# Editing a two-helix minibinder against DNA polymerase III subunit chi

A tryptophan sat on a helix at this site on DNA polymerase III subunit chi from Gammaproteobacteria. Around it lay two aspartates, a threonine and a serine-rich loop bearing a phenylalanine and a proline. All structures and outcomes here were computed, so the binding effects, however reasonable, remain predictions.

Target sequence: MANETRIDFYVLENSNGQGRLRVACRVTEKAYRAGHRVHVLARDAEEAGVLDDLLWTFSQSSFIPHALATPQNDERSSPVRVSHCLPNATDIDTLISLANEPIANYTEFSRIAEVVGTAIEDKAIGRTHFRFYRDAGLIPNTHTITSP

Starting binder, 67 residues: SEEEEKAMFQIVKERGRALQAFAKEAERRGSPEAEAELERAKKEWQELKKEYFEYMERRRRAARRRQ

Structure prediction before any mutation:
Amino acid sequence: MANETRIDFYVLENSNGQGRLRVACRVTEKAYRAGHRVHVLARDAEEAGVLDDLLWTFSQSSFIPHALATPQNDERSSPVRVSHCLPNATDIDTLISLANEPIANYTEFSRIAEVVGTAIEDKAIGRTHFRFYRDAGLIPNTHTITSP
Amino acid sequence: SEEEEKAMFQIVKERGRALQAFAKEAERRGSPEAEAELERAKKEWQELKKEYFEYMERRRRAARRRQ
Repeated sequence: MANETRIDFYVLENSNGQGRLRVACRVTEKAYRAGHRVHVLARDAEEAGVLDDLLWTFSQSSFIPHALATPQNDERSSPVRVSHCLPNATDIDTLISLANEPIANYTEFSRIAEVVGTAIEDKAIGRTHFRFYRDAGLIPNTHTITSP
Repeated sequence: SEEEEKAMFQIVKERGRALQAFAKEAERRGSPEAEAELERAKKEWQELKKEYFEYMERRRRAARRRQ
């Protein structure tokens, strides 16, 4: 049976520094401007911190209110949140994943965006995640990114 | 220098967080005056970011010339 969760894969073909993280920022901006609540899931705390910083400076014209999510700030409300631990799906319209594992509880989310970098390890992780969603019966949409 | 880059970035970040708090307050007020104040603050912050982007572009050009 077809699943209602929408899966998008953003696959980089060329590297230019922090391309994977910049794509995550651009997908975040698009979803935020559409009025969606966005959560960005980083692979670890260091990457979450880098993303939190990058959202201020990735684009000259952007203004994206956001906050780093921690267990202690469950009452804080920002339209965009960044973490390295899988969040509760409540009040998330788009989950952007940079994590090493696929989203096992994907059925709890309306949309999941996966970003695949150009490193060999990133491509291998991307293939594994793609298979996971395909095996679950989803039909992921794939977008090739040449200019992050 | 790297120290200058980090200092400029920190100012952009700190003022971005202040703008974020200001935007939340402006939304709560909901008045045309609050919206106008917010738009002015956004423009000021964007000008600060422009300075940061110009600095980073100069750094990138210098790095390419060394190659």

The binder's first helix laid Phe9 against target Asp53 and Thr57, while its Lys13 and Arg17 flanked target Trp56 and formed salt bridges to target Asp53 and Asp52, respectively. On the second helix, Trp45 touched target Trp56 and Phe63, and Lys49 hydrogen-bonded to the target backbone at Trp56, Ser59 and Ser62.

Each design was made from, and compared with, the best one so far, called the template. Residues belong to the binder unless marked as the target's.

1. Lys6 to Arg, Gln20 to Ala and Gln46 to Phe were together predicted to strengthen binding. Gln20 had touched target Trp56, Phe63 and Pro65 and hydrogen-bonded to the backbone of target His66; alanine kept only the phenylalanine and proline contacts. Phe46 gave up a hydrogen bond to the backbone of target Ser61 but spread across target Ser61, Ser62 and Phe63. Position 6 stayed clear of the target. Covering the loop with a ring may have outweighed two lost hydrogen bonds, though no edit was tested alone. This design became the template.

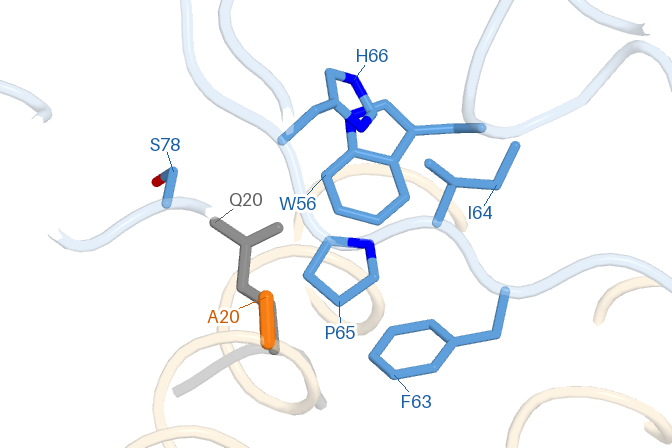
Gln20 to Ala near target Trp56, Phe63, Pro65 and His66, with the old side chain gray, the new one orange and target residues blue. Only one of the repeated predictions is pictured each time, with dashes for its possible hydrogen bonds; only those that persist from model to model count as bonds in the text.

2. With Phe9 to Glu and Tyr52 to His, computed binding stayed about level. Glu9 only grazed target Thr57, where phenylalanine had covered both it and target Asp53, and His52 lost the tyrosine's contact with that threonine. Elsewhere, Lys13 settled against target Asp53, Arg17 gained a salt bridge to it, and Lys24 hydrogen-bonded to target Ser78. These gains may have offset the loss of two aromatic contacts. The template was kept.

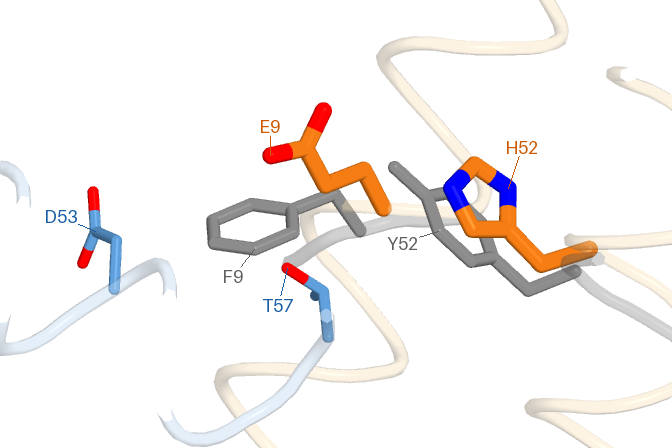
Phe9 to Glu and Tyr52 to His, with target Asp53 and Thr57.

3. Ala20 to Glu with Ala23 to Leu was expected neither to help nor to hurt. Glutamate, similar in shape to the original glutamine, restored contact with target Trp56 and the hydrogen bond to the target His66 backbone. Leu23 only brushed target Phe63 and Pro65, although alanine had rested against the phenylalanine. Phe9 and Arg17 gained contacts while Lys24 and Lys42 lost some, which suggested a rearrangement without net benefit. Neither edit was retained.

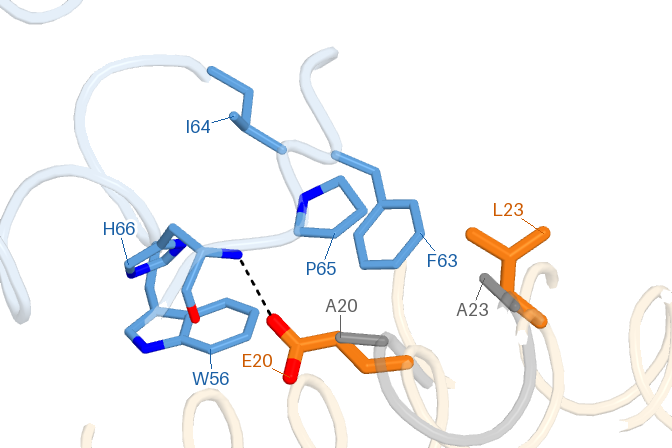
Ala20 to Glu and Ala23 to Leu, with target Trp56, Phe63, Pro65 and His66.

4. A design with Arg17 to Trp, Ala20 to Val and Phe46 to Leu was predicted to bind worse. Trp17 still met target Trp56 but could not form the salt bridge to target Asp52. Val20 added contact with that same tryptophan, whereas Leu46 reached only target Ser61. Both position 46 and Ala23 lost touch with target Phe63. Poorer coverage of that ring was one plausible cause and the change at 17 another. The template stood.

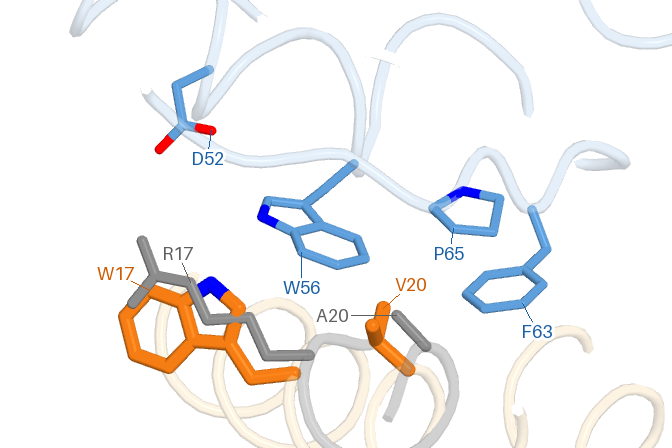
Ala20 to Val and Arg17 to Trp, with target Asp52, Trp56, Phe63 and Pro65.

5. Computed binding went down sharply with Arg17 to Tyr, Leu19 to Phe and Ala23 to Val. Tyr17 stayed against target Trp56 and exchanged the salt bridge to target Asp52 for a hydrogen bond. Positions 19 and 23 both still touched target Phe63, though Lys42 no longer did. Such modest contact changes did not explain so large a drop. The lost positive charge may have mattered, as may valine's poor fit to a helix. The edits were discarded.

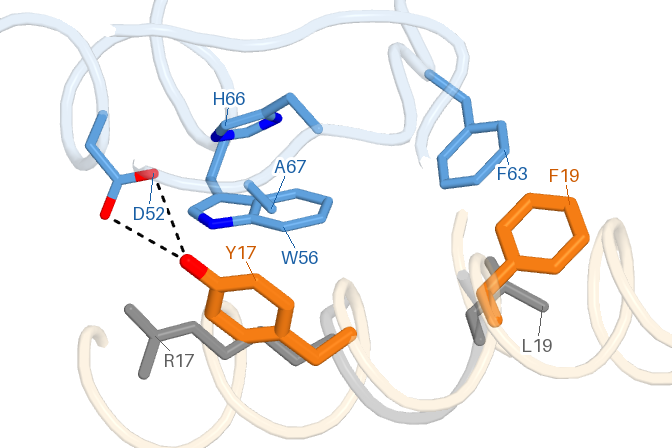
Arg17 to Tyr and Leu19 to Phe, with target Asp52, Trp56, Phe63 and His66.

6. Lys13 to Asp, Arg17 to Gly and Lys24 to Tyr were computed to be strongly unfavorable as a set. Asp13 put a negative charge beside target Asp53, replacing attraction with likely repulsion. Gly17 had no side chain to reach target Asp52 and hardly met target Trp56. Tyr24 stayed against target Ser77 but lost the lysine's hydrogen bond to it. Removing both positive charges opposite the aspartates probably cost much, and glycine may also have loosened the helix. The template was unchanged.

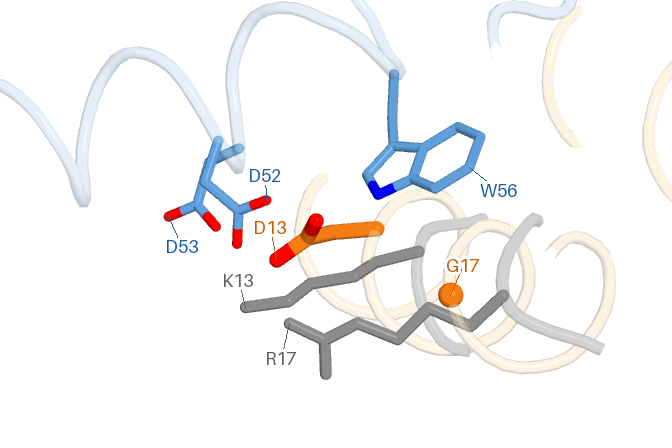
Lys13 to Asp and Arg17 to Gly, with target Asp52, Asp53 and Trp56.

7. The pair Ala23 to His and Phe53 to Leu was predicted to bind better. Histidine kept the alanine's contact with target Phe63, now offering a ring to a ring. Leu53 touched only target Gln60, whereas phenylalanine had also reached target Thr57 and Ser59. The contacts gave no clear reason for the gain: a smaller side chain may have suited the polar loop, or histidine may have covered the target's ring better. Both edits were carried forward in the new template.

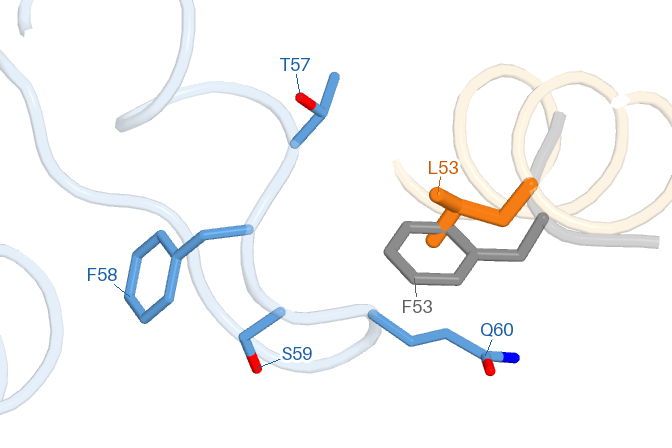
Phe53 to Leu, with target Thr57, Phe58, Ser59 and Gln60.

8. Ile11 to Gln and Arg17 to Lys left predicted binding much as it was. Position 11 made no lasting contact with either side chain. Lys17 lost the salt bridge to target Asp52 but still lay along target Trp56. That bridge therefore seemed dispensable, at least when a long, positively charged side chain remained. The template was retained.

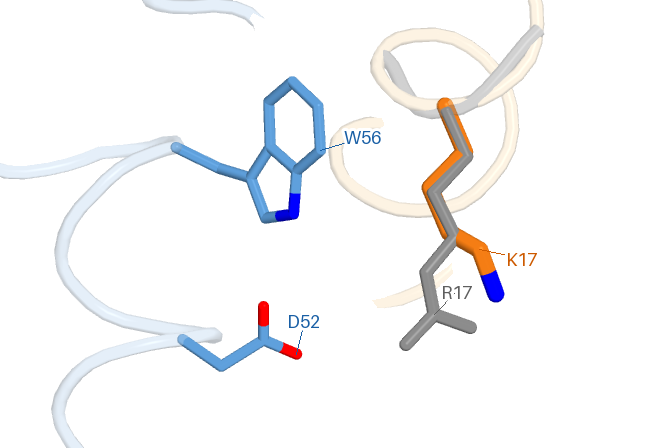
Arg17 to Lys, with target Asp52 and Trp56.

9. Glu2 to Met, Glu14 to Ser and Arg29 to Asp had no clear effect on computed binding. None of these first-helix positions engaged the target before or after, which probably explained why even a charge reversal was tolerated. The edits were not kept.

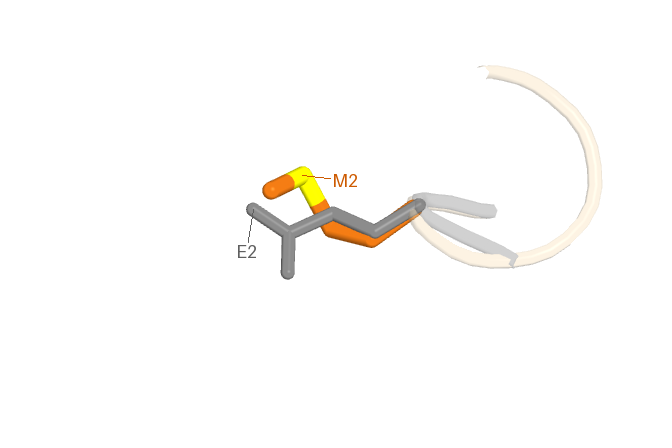
Glu2 to Met, with no target residue near enough to be drawn.

10. For Gln10 to Leu, Ala18 to Lys and Arg64 to Glu, predicted binding was essentially unchanged. All three positions lay outside the interface. Lys50 picked up a contact with target Gln60, apparently to little effect, and the template stayed.

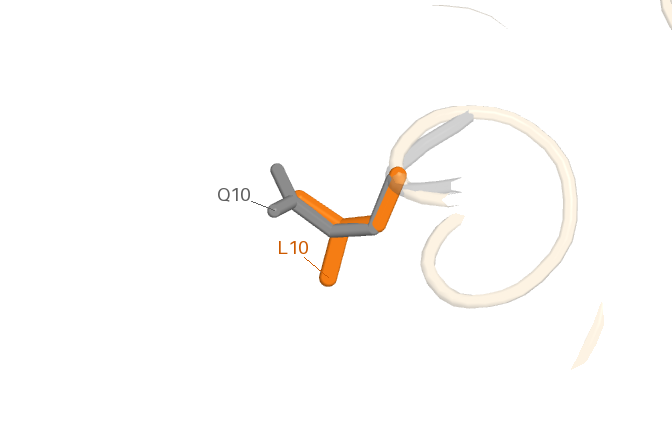
Gln10 to Leu, with no target residue within drawing range.

11. Phe9 to Tyr together with Leu53 to Ile was expected to hurt binding. Tyr9 held on to target Thr57 but lost target Asp53, which Lys13 now pressed against. Ile53 touched target Gln60 just as leucine had, and Lys50 joined it there. Either the added hydroxyl or isoleucine's branching near the backbone could have been responsible; this design could not separate them. Both edits were dropped.

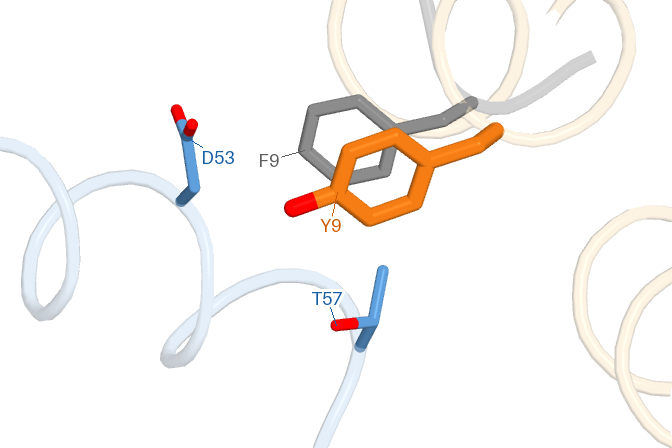
Phe9 to Tyr, with target Asp53 and Thr57.

12. Gly16 to Leu and Arg17 to His were predicted to weaken binding greatly. Glycine had only skimmed target Trp56 and Phe63, while leucine contacted both, plus target Ile64 and Pro65. His17 hydrogen-bonded to target Asp52 and traded target Trp56 for target His66. Despite some new contacts along the first helix, Phe9 and Tyr52 both lost target Thr57, and His23 lost target Phe63. Leucine may have acted as a wedge where the helix had approached closely, although the loss of arginine could also have contributed. The template remained.

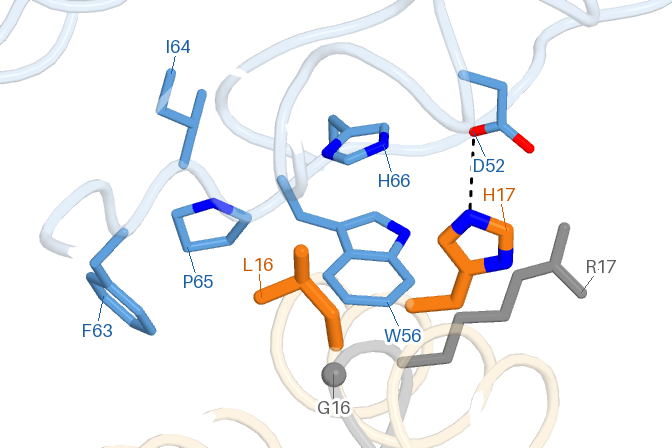
Gly16 to Leu and Arg17 to His, with target Asp52, Trp56, Phe63, Ile64, Pro65 and His66.

13. With Ala20 to Met, Trp45 to Met and Phe46 to Val, the design was predicted to bind far worse. Met20 reached target Trp56, Phe63 and His66 in addition to Pro65. However, Met45 kept only a faint touch on target Trp56 and none on target Phe63, and Val46 scarcely reached the loop. Lys13 and Arg17 also came away from the target's tryptophan, and the salt bridge to target Asp52 broke. Removing two neighboring rings probably undermined the center of the interface. No edit was adopted.

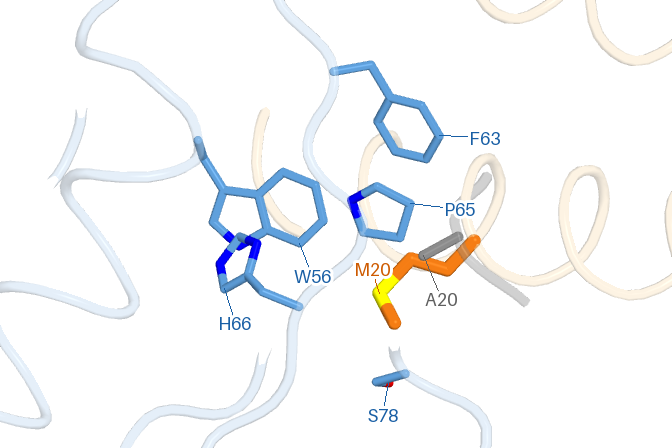
Ala20 to Met, with target Trp56, Phe63, Pro65, His66 and Ser78.

14. Arg17 to Lys, paired with Arg58 to Ala, was computed to be roughly neutral. As in design 8, lysine preserved the contact with target Trp56 without bridging to target Asp52. Position 58 was off the interface. The repeat supported lysine as a workable substitute, but the template kept its arginines.

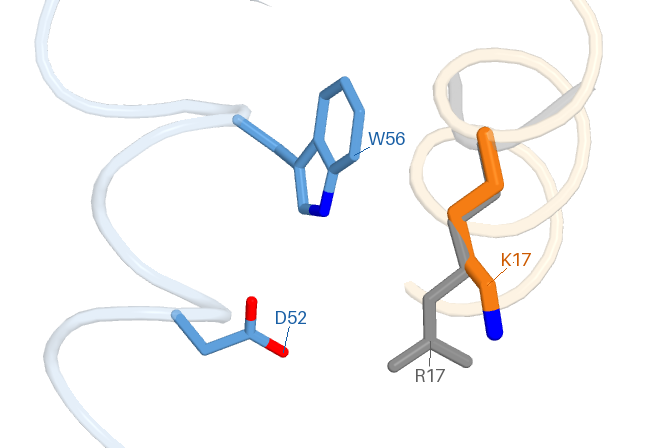
Arg17 to Lys beside target Asp52 and Trp56.

15. Computed binding hardly moved with Ala21 to Val and Arg58 to Ala. Neither position held on to the target in either form, so even next to the contacting Ala20, a larger side chain seemed to have room. The template was left alone.

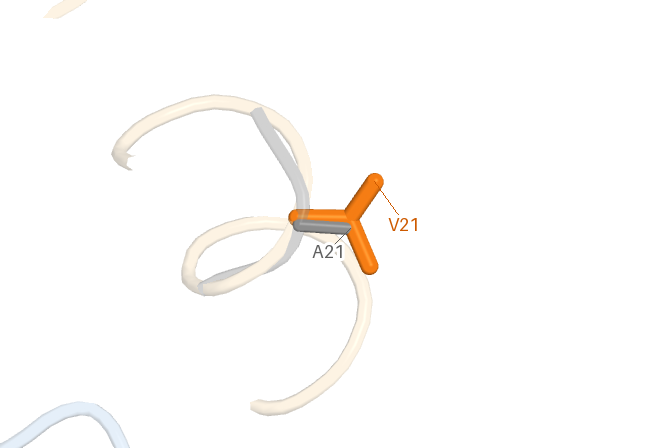
Ala21 to Val, with no target residue close enough to appear.

16. Phe9 to Tyr with Tyr52 to His was predicted to weaken binding. Tyr9 again lost target Asp53 as Lys13 moved against it, and His52 again failed to hold target Thr57. Tyr9 was common to this design and design 11, which made it the likelier culprit. Yet glutamate at 9 had been tolerated alongside His52 on the earlier template, perhaps through compensating contacts, so phenylalanine could not be called essential. These edits were set aside.

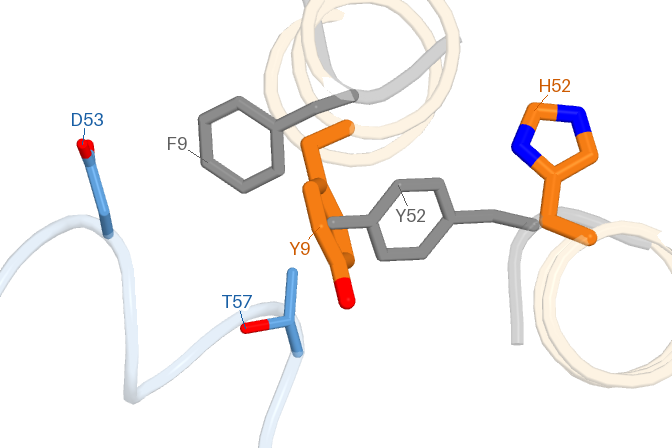
Phe9 to Tyr and Tyr52 to His, with target Asp53 and Thr57.

The best overall was design 7, carrying Lys6 to Arg, Gln20 to Ala, Ala23 to His, Gln46 to Phe and Phe53 to Leu. It was predicted to bind far better than the starting binder, and its interface was modelled with confidence.

Final sequence: SEEEERAMFQIVKERGRALAAFHKEAERRGSPEAEAELERAKKEWFELKKEYLEYMERRRRAARRRQ

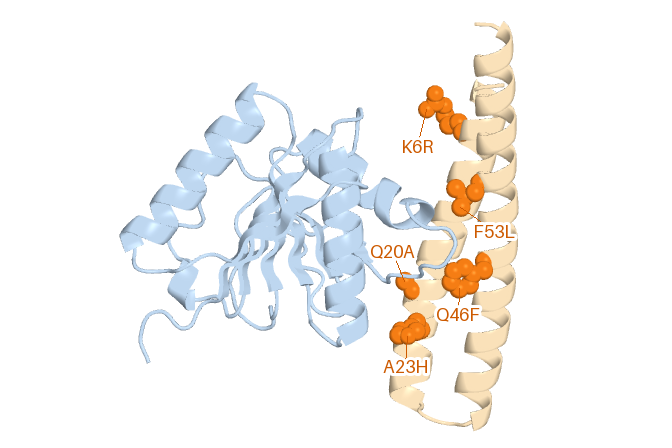
The final complex, with the target pale blue, the binder pale orange and side chains that differ from the start as orange spheres.

Because edits came in groups, each position's role remained an inference. The predictions favored a binder that enclosed target Trp56 and Phe63, with large aromatic side chains at 45 and 46, supported by Leu19 and His23. They favored long, positive side chains opposite the target's aspartates: lysine at 13, and arginine or lysine at 17. Glycine suited the close approach at 16, and alanine sufficed at 20, though glutamate was tolerated. At the edges, the best design placed Phe9 and Tyr52 on target Thr57, Leu53 on target Gln60 and Lys24 on target Ser77. Lys49, never edited, supplied hydrogen bonds to the target's backbone.

The predictions argued against an acid at 13, bulk at 16, a ring or glycine at 17, tyrosine at 9, and smaller side chains at 45 and 46. Edits confined to positions away from the interface offered no computed gain.